A binder for this site on the DUF4258 domain-containing protein of Thermofilum adornatum had to handle mixed chemistry: a lysine-rich strand with backbone groups free to hydrogen-bond, beside a helical surface where leucines sit among polar side chains. The binder was a nanobody, numbered here sequentially along its chain, as is the target. All structures and changes in binding were computed, and none was checked by experiment.

Target sequence: MIKKKLVFTKHAREAIVKRELDAESILNAILAPDELFWDRRSGCMVAIKKDDLALIVVYEVTNEKFRVVTAFKSSKLVKLIRSKLSKGFWVKIQ

Starting nanobody: QVQLVESGGGLVQAGGSLRLSCAASGFTVRLDNMHWYRQAPGKEREWVAAIQRRDGGTHYADSVKGRFTISRDNAKNTVYLQMNSLKPEDTAVYYCNVLRKISPGVYETYWGQGTQVTVSS

In the starting model, the binder's CDR3 loop paired with the target strand, while CDR1 and framework residues met the helical surface. Each variant was made from, and compared with, the working design, meaning the best so far.

## Variant 1: N33M+Y107S

The binder's Asn33, in CDR1, hydrogen-bonded to target Glu24. Its Tyr107, in CDR3, made a backbone hydrogen bond with target Leu6 and lay against Leu6, Phe8 and Ala23. Predicted binding was greatly reduced, with no reliable pose. Methionine cannot replace an amide's hydrogen bond and serine covers little surface, but the two effects could not be separated.

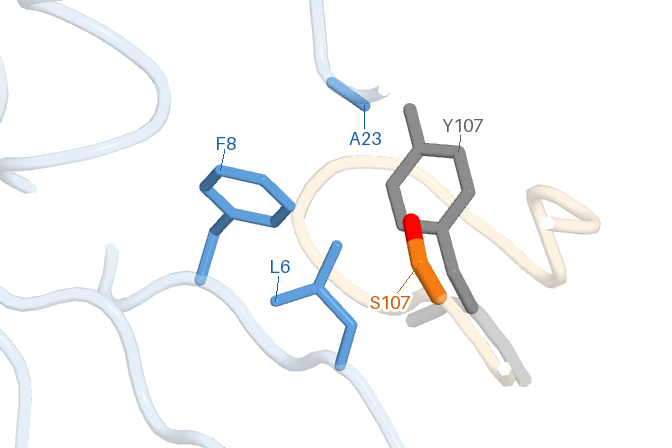
Y107S laid onto the earlier pose near Leu6, Phe8 and Ala23, with the old side chain gray, the new orange and target residues blue. These views use one predicted model apiece and draw its polar contacts as dashes; a bond that most other predictions lack is treated as absent in the text.

## Variant 2: G105Y+Y107G+Y110M

In CDR3, Gly105 and Tyr107 bonded to the backbone of target Phe8 and Leu6, while Tyr110 touched target Met1 and Lys3. This combination sharply reduced predicted binding and left the placement uncertain. Moving a flexible glycine within the loop may have disturbed strand pairing.

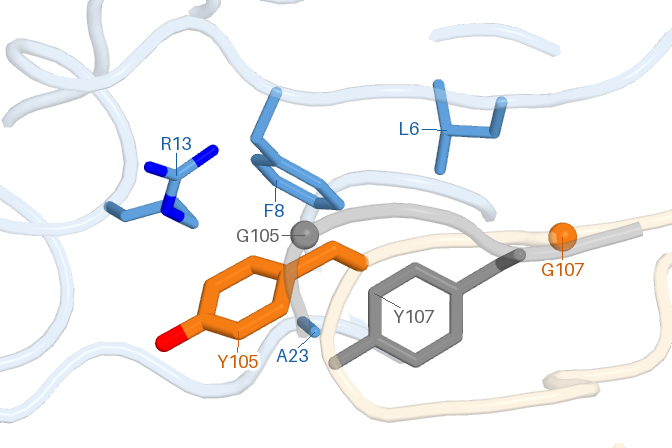
Y107G and G105Y with target Leu6, Phe8, Arg13 and Ala23.

## Variant 3: V106I

Val106 in CDR3 only grazed target Leu6 and Val7. Predicted binding improved, and V106I was carried forward. Isoleucine's contact was equally faint, though binder Glu108 now reached target Lys3. The contacts did not clearly explain the gain.

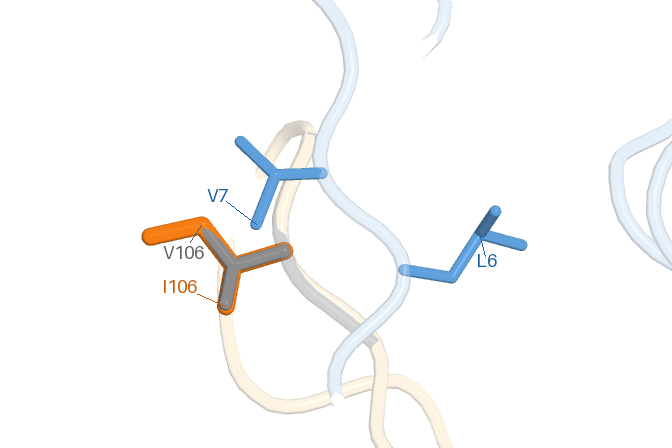
V106I beside target Leu6 and Val7.

## Variant 4: N33I+T109H+Y110W

Binder Asn33 rested against target Glu24, and Tyr110 against Met1 and Lys3. Thr109 in CDR3 bonded to the backbone of target Lys4 and touched Lys4 and Leu27. A large reduction in predicted binding followed, without a dependable pose. Lost polarity at 33 or added bulk in CDR3 could have been responsible.

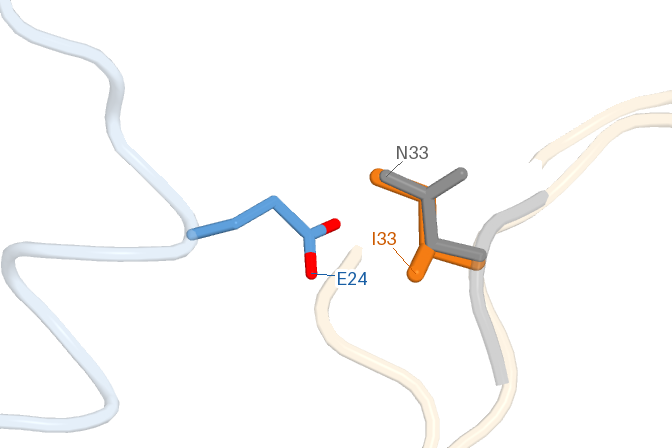
N33I laid onto the earlier pose near target Glu24.

## Variant 5: R54G

Arg54 in CDR2 had no lasting contact with the target. Predicted binding was reduced. Glycine made no contact either, so any cause was presumably indirect, perhaps a looser loop.

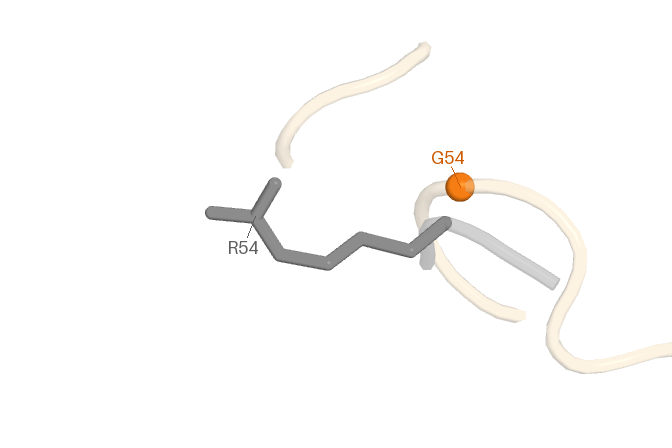
R54G, with no target residue close enough to draw.

## Variant 6: T109I

Binder Thr109 paired with the backbone of target Lys4, its side chain meeting Lys4 and Leu27. The mutation improved predicted binding and joined the working design.

Isoleucine kept these contacts and added target Leu6 and Phe66. Like threonine, it is beta-branched and suits a strand, but it is wholly nonpolar, which probably fitted this hydrophobic pocket better. Binder Glu108 also gained contact with target Lys5, while Trp111 lost its backbone bond and packing with target Ile2.

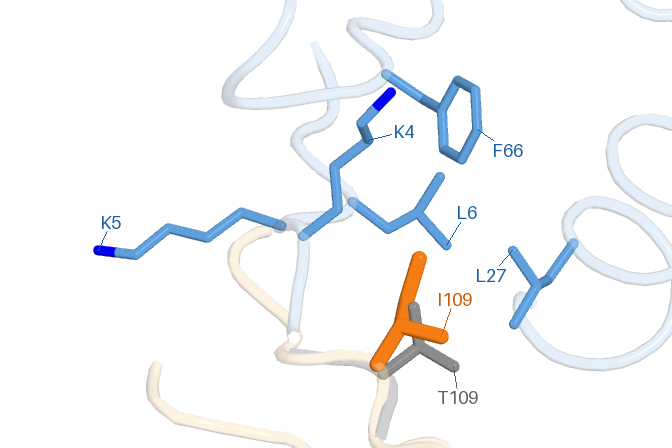
T109I among target Lys4, Lys5, Leu6, Leu27 and Phe66.

## Variant 7: N33Y+I109H+Y110W

Binder Asn33 touched target Glu24, Ile109 occupied the pocket of Leu6, Leu27 and Phe66, and Tyr110 met Met1 and Lys3. Predicted binding was strongly reduced, and no trustworthy pose emerged. A polar histidine ring seemed ill suited to the pocket, though the other mutations may have contributed.

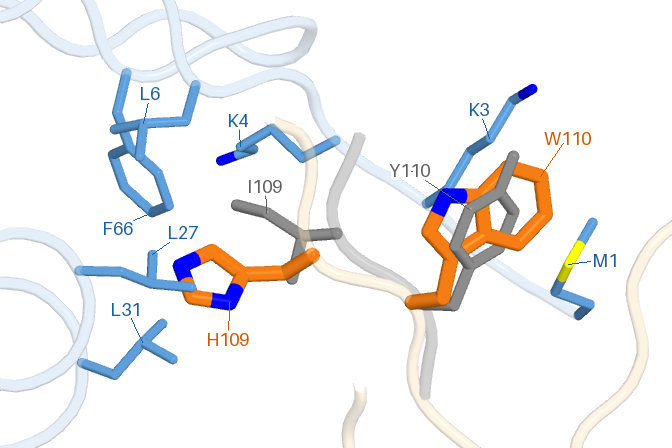
I109H and Y110W laid onto the earlier pose near target Met1, Lys3, Lys4, Leu6, Leu27 and Phe66.

## Variant 8: R30Y

Arg30 in CDR1 made no steady contact with the target. Predicted binding was essentially unchanged, and arginine stayed. Tyrosine also found no partner, consistent with a position outside the interface.

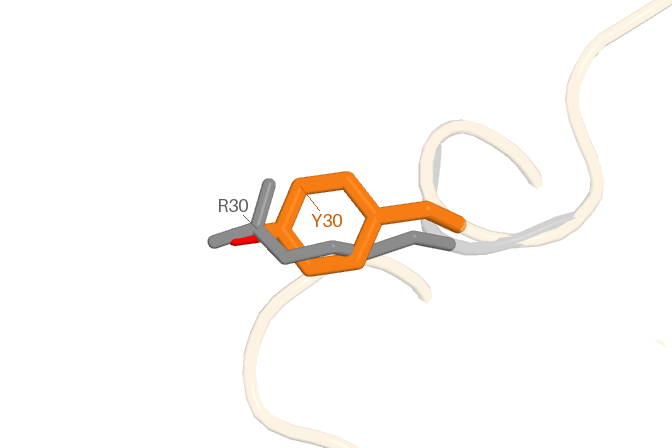
R30Y, with no target residue near enough to show.

## Variant 9: Y107S

Binder Tyr107 bonded to the backbone of target Leu6 and covered Leu6, Phe8 and Ala23. The swap left predicted binding about the same and was not kept. Serine preserved the backbone bond but lost the packing, while binder Ile106 gained contact with target Val7. The ring therefore appeared dispensable here. That cast suspicion on N33M in variant 1, although the working design had since changed.

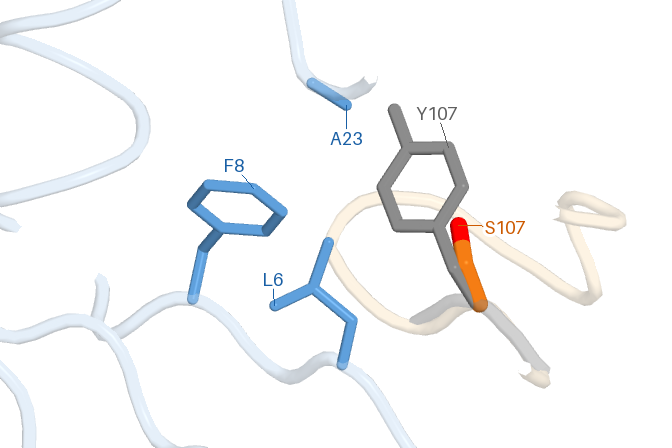
Y107S with target Leu6, Phe8 and Ala23.

## Variant 10: G105E

Binder Gly105 made a backbone hydrogen bond with target Phe8. With glutamate, predicted binding was reduced. That bond survived and Ile106 reached target Val7, but framework Arg45 lost its hydrogen bond to the backbone of target Leu31. Glutamate gained no salt bridge to nearby target Arg13, and may have strained a loop shape that favored glycine.

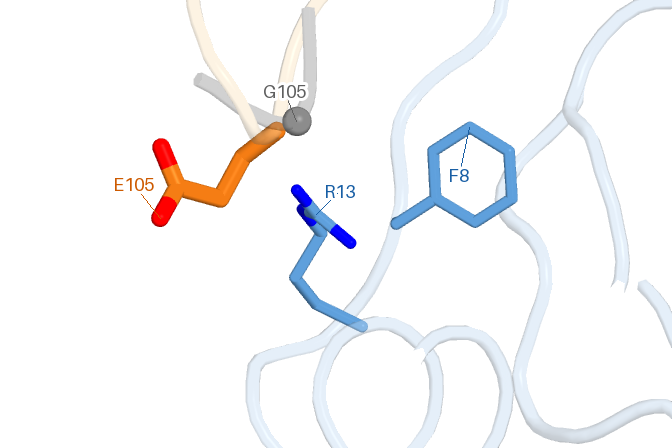
G105E near target Phe8 and Arg13.

## Variant 11: L99V+P104Y+Y110F

In CDR3, Leu99 nestled against target Leu6, Ala23, Glu24 and Leu27. Pro104 brushed target Arg13, and Tyr110 touched Met1 and Lys3. Predicted binding was heavily reduced, with no well-defined pose. The shorter valine may have left a gap, but its effect was not isolated.

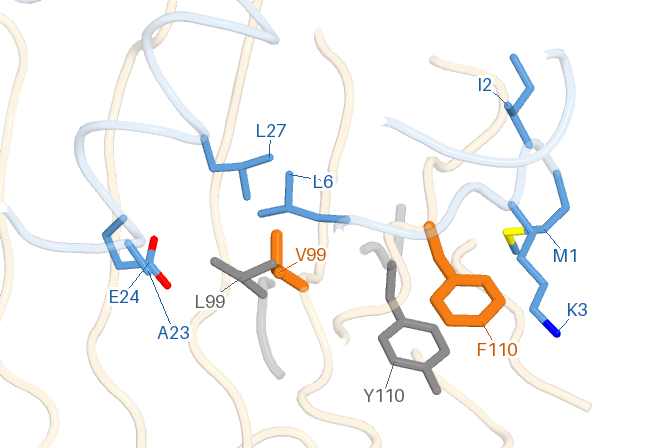
L99V and Y110F with target Met1, Lys3, Leu6, Ala23, Glu24 and Leu27.

## Variant 12: L99E

Binder Leu99 bridged target Leu6 on the strand and Ala23, Glu24 and Leu27 on the helix. This single mutation greatly reduced predicted binding, and the complex could not be placed reliably. Glutamate would probably bury a charge among nonpolar groups while also being repelled by Glu24.

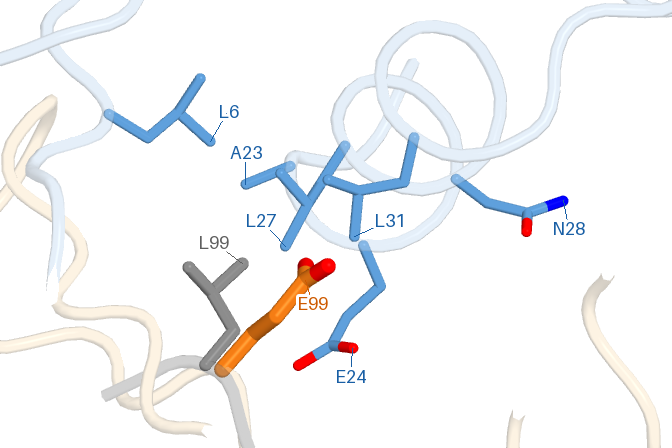
L99E laid onto the earlier pose near target Leu6, Ala23, Glu24 and Leu27.

## Variant 13: G105V+I109W

Binder Gly105 paired with target Phe8, and Ile109 paired with Lys4 while packing against Leu6, Leu27 and Phe66. Predicted binding was much reduced.

Both backbone bonds held, and Val105 touched target Arg13. Tryptophan reached target Lys5 and Leu31 but lost Leu6. Elsewhere, binder Trp111 regained its bond to target Ile2, while Glu44 lost target Gln94. The larger side chains may have shifted the fit, though neither could be blamed alone.

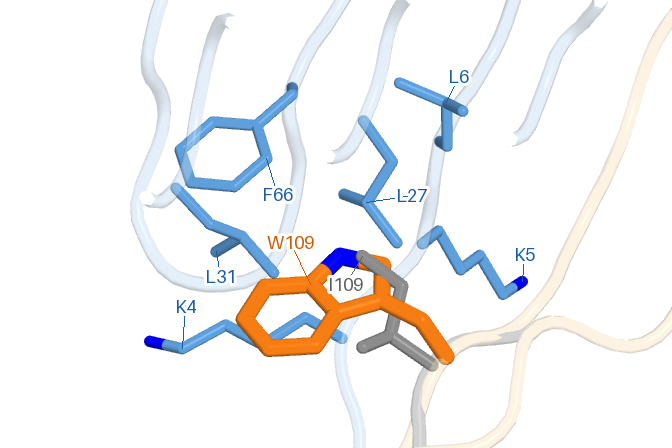
I109W among target Lys4, Lys5, Leu6, Leu27, Leu31 and Phe66.

## Variant 14: E108N+Y110E

In CDR3, Glu108 lay against target Lys5, and Tyr110 against Met1 and Lys3. Together the mutations improved predicted binding, and both were retained.

Asn108 hydrogen-bonded to Lys5, and Glu110 formed a salt bridge with Lys3. Binder Ile109 added contact with Lys5, and framework Arg45 and Tyr95 met Met1. The pair moved a negative charge along the strand, plausibly giving both lysines better partners.

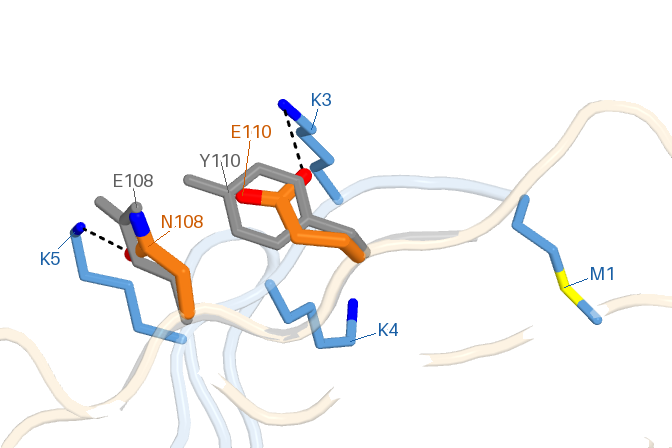
E108N and Y110E with target Met1, Lys3, Lys4 and Lys5.

## Variant 15: D32Y+D55R+P104I

Asp32 in CDR1 and Asp55 in CDR2 had no persistent target contacts, and Pro104 in CDR3 only skimmed target Arg13. Predicted binding improved, so all three mutations entered the working design. Tyr32 and Arg55 still had no steady contacts, whereas Ile104 packed against Arg13, possibly along its nonpolar stem. That was the visible change, but the credit belonged to the set.

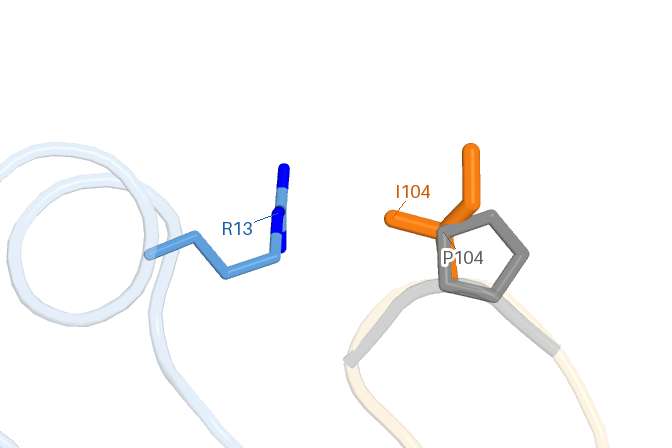
P104I beside target Arg13.

## Variant 16: Y107K

Binder Tyr107 bonded to the backbone of target Leu6 and rested on Phe8 and Ala23. Lysine reduced predicted binding severely, leaving no credible pose. Because serine had been tolerated, the likelier problem was a positive charge on a nonpolar patch, rather than loss of the ring.

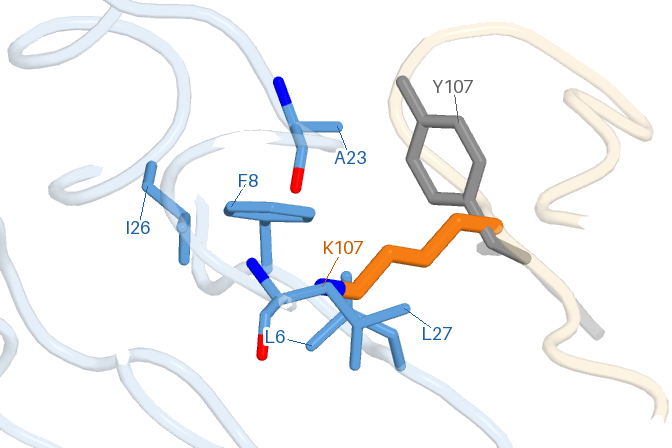
Y107K laid onto the earlier pose near target Leu6, Phe8, Ala23, Ile26 and Leu27.

## Variant 17: I109F

Binder Ile109 paired with target Lys4 and packed against Lys4, Lys5, Leu6, Leu27 and Phe66. Predicted binding was greatly reduced. Phenylalanine kept the backbone bond and reached Lys3 but, like tryptophan, lost Leu6. Binder Tyr37 gained target Ala32, while Arg45 and Tyr95 lost Met1. The pocket apparently selected for shape as well as hydrophobicity.

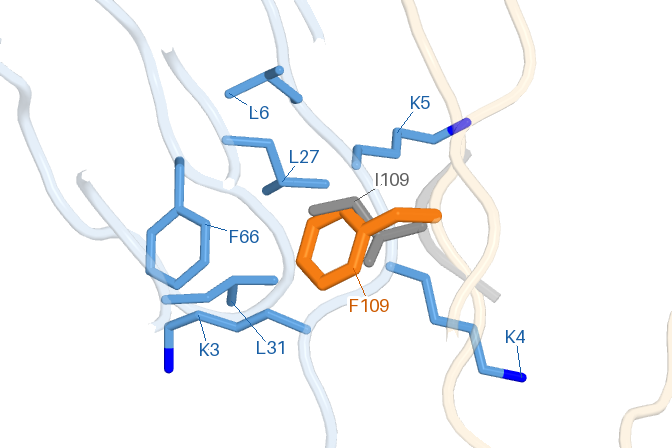
I109F among target Lys3, Lys4, Lys5, Leu6, Leu27, Leu31 and Phe66.

## What the predictions favored

Variant 15 was the best design, carrying D32Y+D55R+P104I+V106I+E108N+T109I+Y110E. Its interface was modelled with confidence, and its predicted binding was greatly improved over the start.

Final nanobody: QVQLVESGGGLVQAGGSLRLSCAASGFTVRLYNMHWYRQAPGKEREWVAAIQRRRGGTHYADSVKGRFTISRDNAKNTVYLQMNSLKPEDTAVYYCNVLRKISIGIYNIEWGQGTQVTVSS

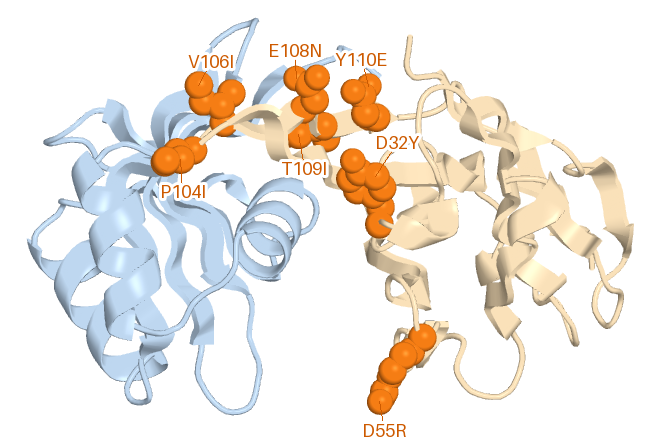
The final complex, with the target pale blue, the binder pale orange and side chains that differ from the start as orange spheres.

The predictions favored a CDR3 that paired through binder positions 105, 107 and 109 with the backbone of target Phe8, Leu6 and Lys4. Beside this pairing, they favored aliphatic side chains, Leu99 and Ile109, against target Leu6 and Leu27. Glycine suited 105, and tyrosine or serine suited 107.

Polar partners suited the edges. Binder Asn33 and His35 bonded to target Glu24, Tyr37 to Asn28, and Arg45 to the Leu31 backbone, though none was tested alone. Asn108 with Glu110 was favored along the lysines, although the salt bridge from Glu110 was not among the final model's contacts.

The choices to avoid were glutamate at 99 or 105, lysine at 107, glycine at 54 and aromatic rings at 109, all of which appeared only in variants with reduced predicted binding.